The target was an acyl carrier protein from Pseudonocardiaceae.

Target sequence: MGQGGTPGRDDIVAILAGLDGRSADDVPERIESMELAWLVHQVEQRYGVRVELDEDQYGRMTTVSGAADVLREAIGTT

Starting antibody Fv, with each chain numbered sequentially: VH: QVQLVQSGAEVKKPGASVKVSCKASGYTFTLYFIHWVRQAPGQGLEWMGYIDPEDGNAKYNEKFKGKATMTSDTSASTAYMELSSLRSDDTAVYYCARMSLSSLALDYWGQGTTVTVSS VL: DIVMTQSPSTLSASVGDRVTITCKASQSIDNMLAWYQQKPGKAPKLLISDTDRLESGVPSRFSGSGSGTEFTLTISSLQPDDFATYFCQQLSFSLSTFGQGTKLEIK

Co-folded model of the target and the binder:
Amino acid sequence: MGQGGTPGRDDIVAILAGLDGRSADDVPERIESMELAWLVHQVEQRYGVRVELDEDQYGRMTTVSGAADVLREAIGTT
Amino acid sequence: QVQLVQSGAEVKKPGASVKVSCKASGYTFTLYFIHWVRQAPGQGLEWMGYIDPEDGNAKYNEKFKGKATMTSDTSASTAYMELSSLRSDDTAVYYCARMSLSSLALDYWGQGTTVTVSS
Amino acid sequence: DIVMTQSPSTLSASVGDRVTITCKASQSIDNMLAWYQQKPGKAPKLLISDTDRLESGVPSRFSGSGSGTEFTLTISSLQPDDFATYFCQQLSFSLSTFGQGTKLEIK
Repeated sequence: MGQGGTPGRDDIVAILAGLDGRSADDVPERIESMELAWLVHQVEQRYGVRVELDEDQYGRMTTVSGAADVLREAIGTT
Repeated sequence: QVQLVQSGAEVKKPGASVKVSCKASGYTFTLYFIHWVRQAPGQGLEWMGYIDPEDGNAKYNEKFKGKATMTSDTSASTAYMELSSLRSDDTAVYYCARMSLSSLALDYWGQGTTVTVSS
Repeated sequence: DIVMTQSPSTLSASVGDRVTITCKASQSIDNMLAWYQQKPGKAPKLLISDTDRLESGVPSRFSGSGSGTEFTLTISSLQPDDFATYFCQQLSFSLSTFGQGTKLEIK
């Protein structure tokens, strides 16, 4: 993993699967609020960044696709 | 400015119930879980559970299942916790607290509601 | 359930001292640990999240470290305002537990 870039969809799915030990195939597109906190935490640790988002950005992160977009935008500009 | 304001102190007899409110302001209420934490006199903090205000689903510490009921009213930006069949050992300060979106921590707390159960 | 054990239960120290409070988890919690300060009659205040992330407005003399099962809160130079009880907390996906607390008393 660990390209010095930003997390892609597969990276996000892997992080979410790791939360409760489920298969990547079992990770739904919708991200629950507790999963979102976990995801942001993991991205910060793995990519060595601080992710500071506003409420609108967090609202867009309710899906895996939205999370990939928001994180790419937020990390790519810092 | 984020603020959680709780309802006032309650004095109850054993067997009664009480409903504590927690009114939120300064942020988008439905985005953040509300946790409930109790503190018996002279004791530490004890996690009771949380509610997701977006869909009303709650998760309870097993110790408090059947004792506590957590609800919310999104139109009033208010979370509630009802304690039933009160006993003297339910005497405590009850806090609501907001969970951060970016970390696994409670970043803002209500001032606490003292519930005293005595005969 | 994950048990969080704090030590010591009470700590006496002087202004200017470096103090360390320890929190141990009964199983690995990665770095998902928060520290809170509570003064008598007041709600707890979040100091540190994710083991070492200092909350906005918290003095830099506070720091956190650790991973897995053992975590520490350090105050590098104790001030009178730091006289309080400190709690650690883990918050997993479906459960949370607090440590029993450490009361920091000024000598």

Every structure and effect on binding described here was computed rather than measured in an experiment.

The first step changed F to P at light position 93, in CDR-L3. The phenylalanine's contacts were unknown, since the starting design could not be placed reliably on the target. In predicted affinity, the proline variant came out ahead and became the parent. Proline rested against target L19 and M34, where its compact ring may have steadied the loop on a nonpolar patch.

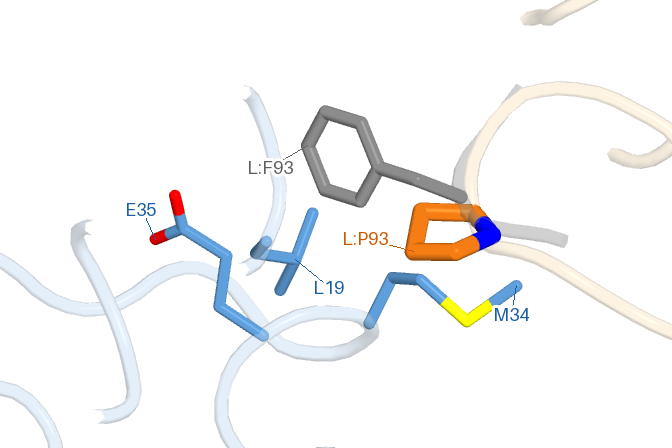
F to P at light position 93 beside target L19, M34 and E35, with the old side chain gray, the new one orange and target residues blue. Throughout, dashed lines are the polar contacts of just the one model drawn; the discussion ignores those that don't recur across predictions.

The next step combined F to P at heavy position 33, D to T at light 52 and S to Y at light 92. The phenylalanine had touched target S33 and M34, the aspartate had no stable partner, and the serine had grazed M34. The predicted call was greatly enhanced binding, and all three were carried forward. Proline kept both contacts, threonine made none, and tyrosine reached target W38. A likely repulsion between heavy D55 and target E32 also disappeared. Better packing and less charge conflict may both have helped, but no single substitution could be credited.

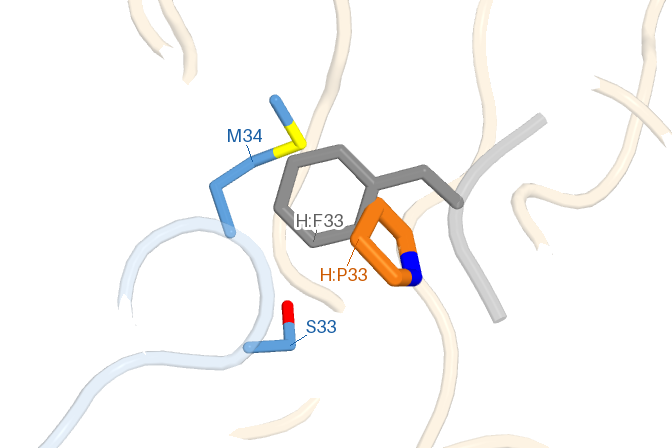
F to P at heavy position 33, with target S33 and M34.

Then came L to F at heavy position 101, R to N at light 53 and Y to N at light 92. The old residues had leaned on target Y58, R50 and W38, respectively. In the model, this variant looked like a worse binder than the parent and was dropped. Phenylalanine kept Y58 and added target A37, but neither asparagine held a contact. Heavy D55 lost its salt bridge to target R30 and again sat near E32. Together, these losses may have outweighed the new packing.

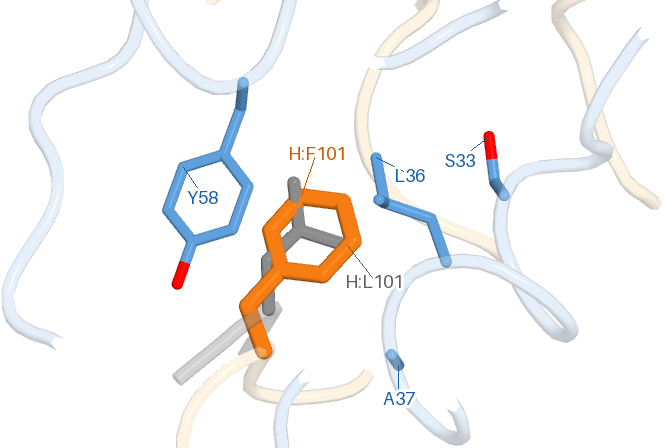
L to F at heavy position 101, with target S33, L36, A37 and Y58.

T to V at light position 51 altered a CDR-L2 residue with no lasting target contact. Put simply, the binder was predicted to stick just as before, so the parent stayed. Valine also found no partner, and new hydrogen bonds from light D30 and D50 to target H41 brought no evident benefit.

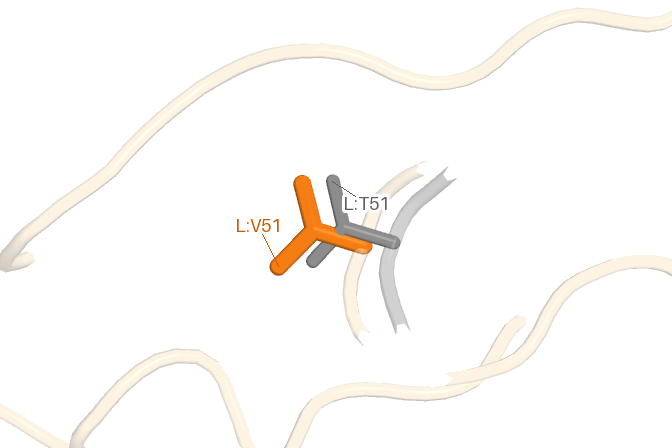
T to V at light position 51, with no target residue near enough to draw.

Another step joined Y to F at heavy position 32, L to D at heavy 101 and R to N at light 53. The tyrosine had hydrogen-bonded to target E55, while the leucine and arginine had touched target Y58 and R50. With these introduced, binding was expected to weaken sharply, and none was kept. Phenylalanine, lacking the hydroxyl, traded E55 for Y58. Aspartate only skimmed target L53 and Y58, as asparagine did R50. Losing a hydrogen bond while putting a charge beside nonpolar side chains was a plausible combined cause.

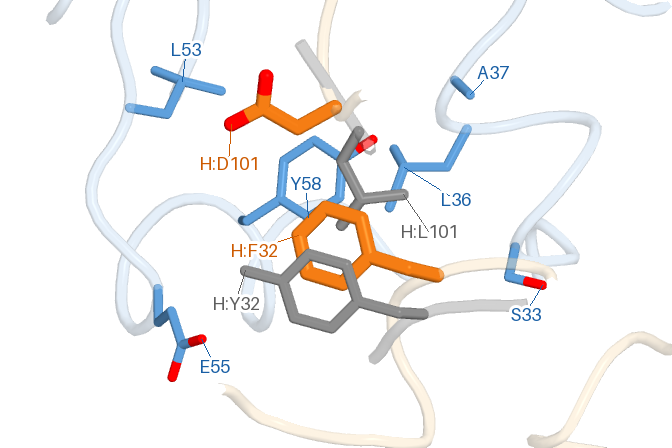
L to D at heavy position 101 and Y to F at heavy 32, with target residues including L53, E55 and Y58.

Y to M at heavy position 50, in CDR-H2, replaced a tyrosine that hydrogen-bonded to target E32 and lay against M34. This binder was expected to bind about as avidly as the parent, which was retained. Methionine kept only the M34 contact, suggesting that the hydrogen bond was dispensable in this setting.

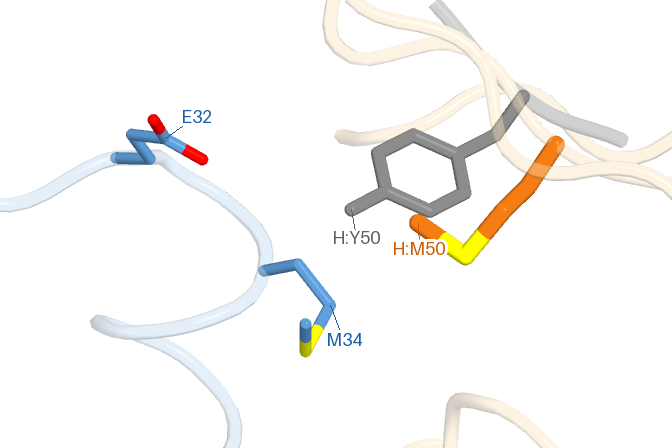
Y to M at heavy position 50, with target E32 and M34.

In CDR-H1, Y to R at heavy position 27 came with T to D at 28 and L to Y at 31. The tyrosine had brushed target E55, the threonine had hydrogen-bonded to it, and the leucine had touched E55 and Y58. Set against the parent, the variant's computed affinity came out behind, and it was discarded. Arginine remained marginal and the new tyrosine added target G59, but aspartate met E55 without the hydrogen bonds. Replacing a donor with an acid beside a glutamate may have hurt, though that change was not isolated.

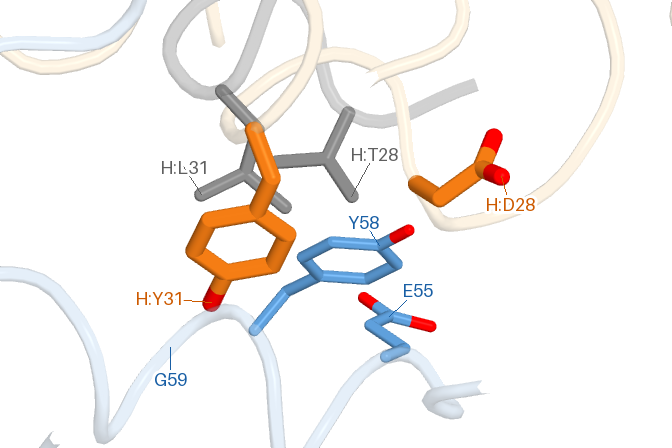
L to Y at heavy position 31 and T to D at heavy 28, with target E55, Y58 and G59.

The following step made P to L at heavy position 33, M to R at heavy 99 and P to W at light 93. The heavy proline had contacted target S33 and M34, the methionine M34, and the light proline L19 and W38. The prediction was reduced binding, so the parent stood. Leucine kept the same partners, arginine exchanged M34 for a hydrogen bond to the target S33 backbone, and tryptophan held only L19. Poorer coverage of M34 and W38 was a possible explanation.

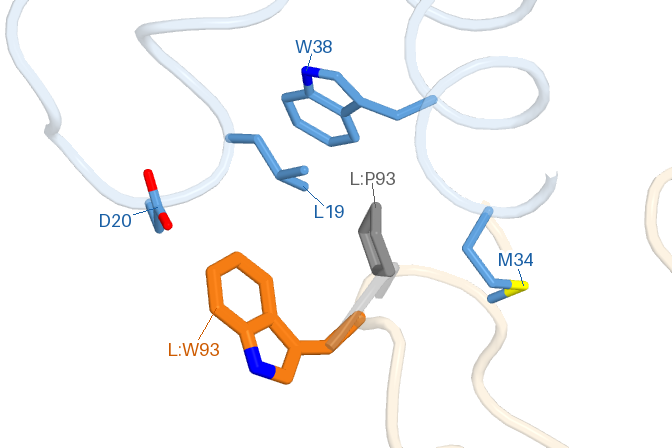
P to W at light position 93, with target L19, D20, M34 and W38.

D to Y at light position 50 removed a negative charge close to target E44. As modelled, the variant looked neither better nor worse than the parent and was not adopted. Tyrosine settled against target H41, and the contacts did not explain why swapping repulsion for packing gained nothing.

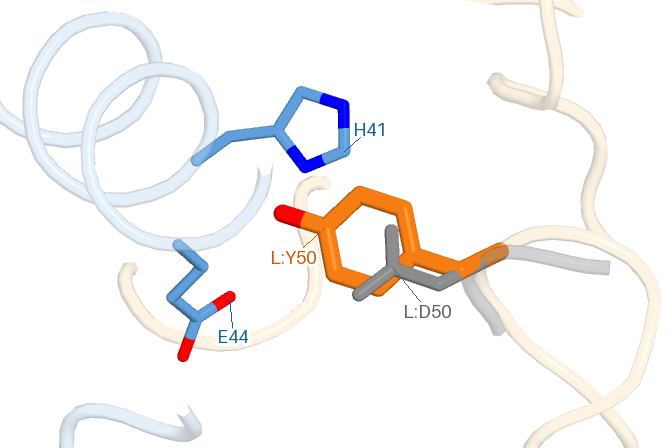
D to Y at light position 50, with target H41 and E44.

Next was D to L at heavy position 52. This CDR-H2 aspartate had formed a salt bridge with target R30 and a hydrogen bond to the S33 backbone, while sitting near the acidic E32. In short, leucine made the binder stick more tightly in the prediction, giving a new parent. It lay against E32, and heavy E54 now hydrogen-bonded to target S33. Removing an acid from this acidic cluster probably repaid the lost salt bridge, even though heavy D55 moved near E32.

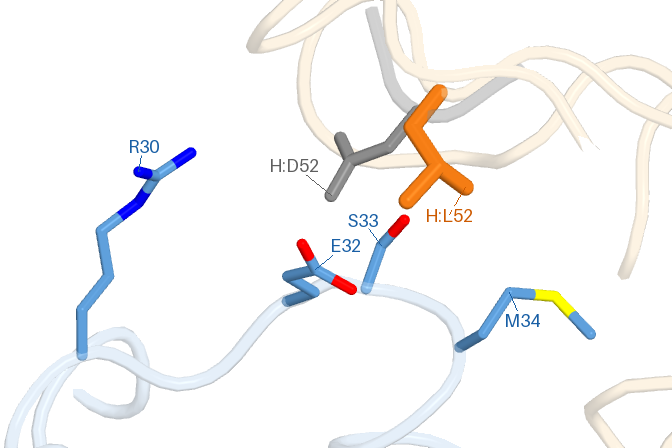
D to L at heavy position 52, with target R30, E32, S33 and M34.

P to K at heavy position 33 replaced the proline nestled against target S33 and M34. Once lysine was introduced, predicted binding weakened greatly, and proline was kept. The variant could not be positioned reliably, leaving no contacts to interpret. A long, charged side chain may have been a poor fit beside M34.

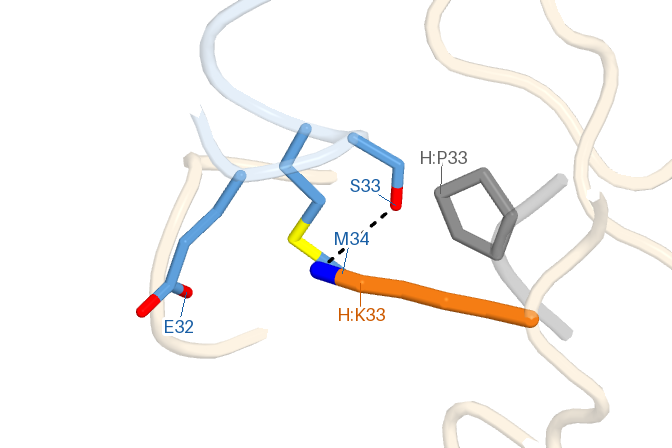
P to K at heavy position 33, with target E32, S33 and M34.

Y to M at heavy position 50 was then tried on the newer parent, whose tyrosine touched only target M34. This binder was expected to bind less avidly and was set aside. Methionine still reached M34, but heavy P33 and M99 lost it, and heavy L104 lost target H41. The ring seemed to support neighboring contacts here in a way the earlier parent had not needed.

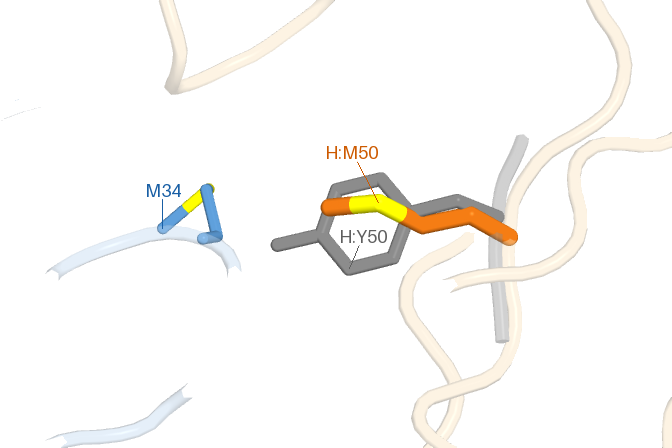
Y to M at heavy position 50, with target M34.

Y to F at heavy position 27 took the hydroxyl off a residue that scarcely reached target E55. Predicted affinity came out even with the parent, which stayed. Phenylalanine was just as peripheral, probably explaining the indifference, although heavy Y32 gained contact with E55 and heavy N57 lost a hydrogen bond to target E32.

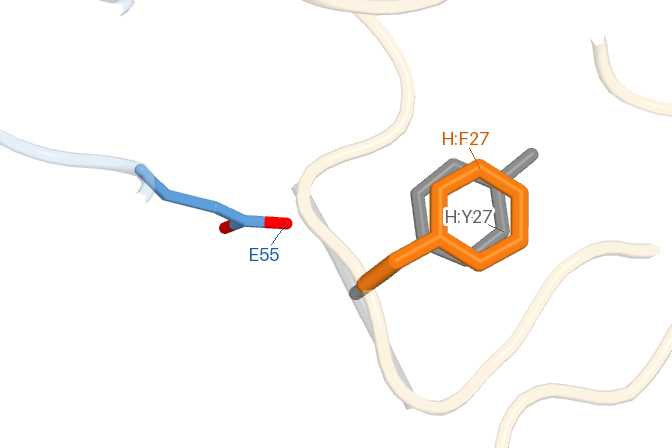
Y to F at heavy position 27, with target E55.

Another step brought together L to M at heavy position 104, Y to G at light 92 and S to L at light 94. The CDR-H3 leucine had touched target A37 and H41, the tyrosine W38, and the serine nothing consistently. The computed verdict was enhanced binding, and this became the parent. Methionine spanned target M34, A37 and W38, glycine made no contact, and the new leucine reached target L19. Light N31 lost a hydrogen bond to H41. The flexible methionine may have taken over W38 from the tyrosine, but individual contributions were unresolved.

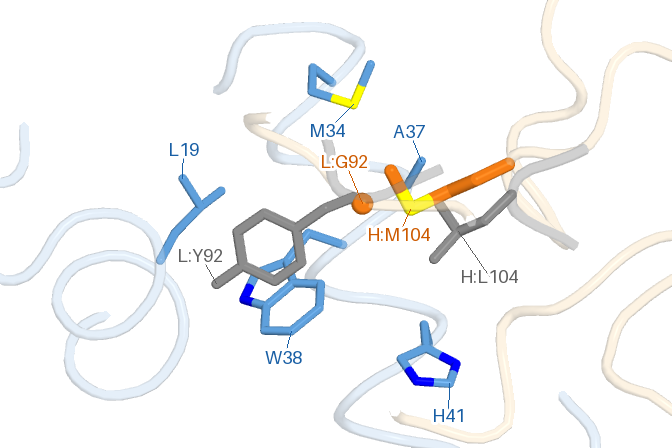
L to M at heavy position 104 and Y to G at light 92, with target L19, M34, A37, W38 and H41.

L to S at light position 94 reverted the leucine that touched target L19. The variant looked like an equally good binder in the model, and the parent kept its leucine. Serine lost the contact, suggesting that the preceding gain came from heavy M104, light G92 or both.

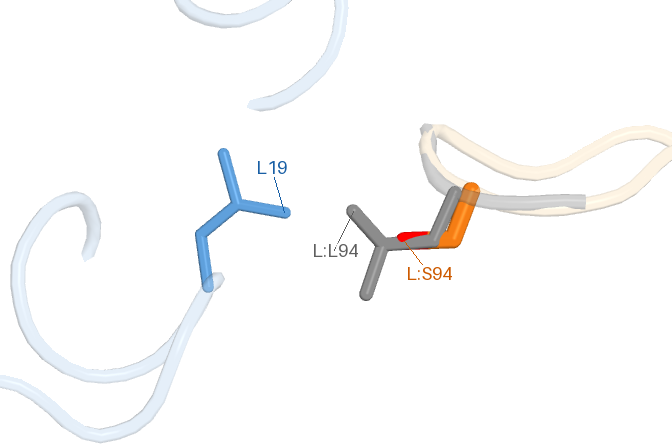
L to S at light position 94, with target L19.

N to I at light position 31, in CDR-L1, changed a residue that grazed target Q45. Simply put, the binder was predicted to hold on as before, and the substitution was not kept. Isoleucine lay against target H41 and Q45, and CDR-H3 gained contacts with A37, H41 and R50. However, heavy M104 lost target M34 and light D30 lost its hydrogen bond to H41, so the changes may have cancelled.

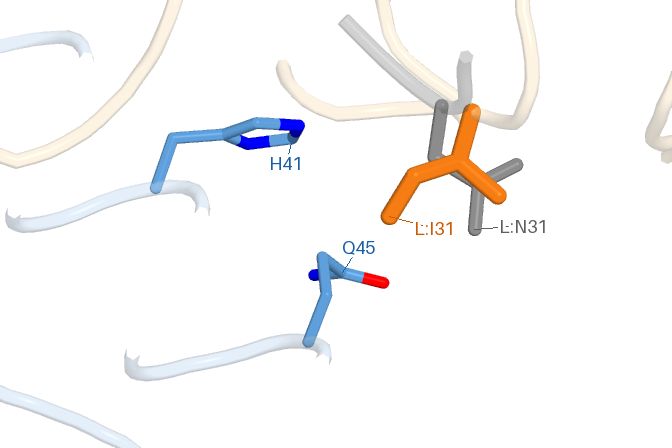
N to I at light position 31, with target H41 and Q45.

The best design came from the step that changed heavy 104 and light 92 and 94, and its predicted binding was far better than the start's. It carried heavy P33, L52 and M104, and light T52, G92, P93 and L94.

Final sequence: VH: QVQLVQSGAEVKKPGASVKVSCKASGYTFTLYPIHWVRQAPGQGLEWMGYILPEDGNAKYNEKFKGKATMTSDTSASTAYMELSSLRSDDTAVYYCARMSLSSMALDYWGQGTTVTVSS VL: DIVMTQSPSTLSASVGDRVTITCKASQSIDNMLAWYQQKPGKAPKLLISDTTRLESGVPSRFSGSGSGTEFTLTISSLQPDDFATYFCQQLGPLLSTFGQGTKLEIK

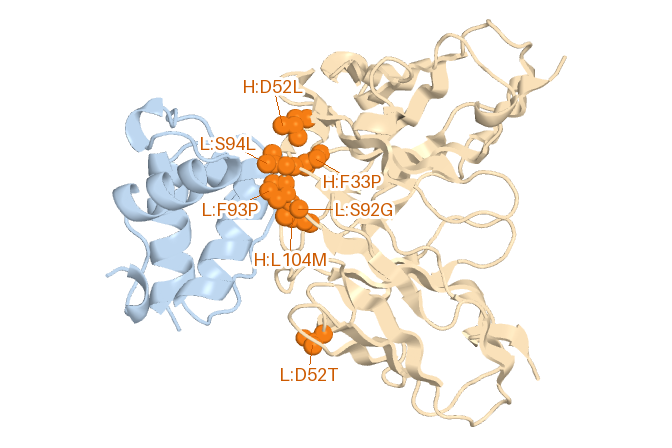
The final complex, with the target pale blue, the binder pale orange and side chains that differ from the start as orange spheres.

Overall, the predictions favored nonpolar side chains gathered around target M34 and W38: heavy P33, Y50, L52, M99 and M104, with light P93. Proline at light 93 and leucine at heavy 52 each improved predicted binding alone, while heavy P33 and M104 arrived in groups. Nearby, leucines at heavy 31 and 101 covered target Y58. The favored design also kept hydrogen bonds from the hydroxyl-bearing heavy T28 and Y32 to target E55, heavy E54 to target S33, heavy N57 to target E32 and light D30 to target H41.

The predictions argued against lysine at heavy 33 and, once heavy L52 was present, methionine at heavy 50. Charges at heavy 28, 99 and 101 were also suspect, though tried only in combinations. Extra contacts from light 31, 50 and 94 brought no predicted gain, so a close nonpolar fit around target M34 appeared to matter more than a wider interface.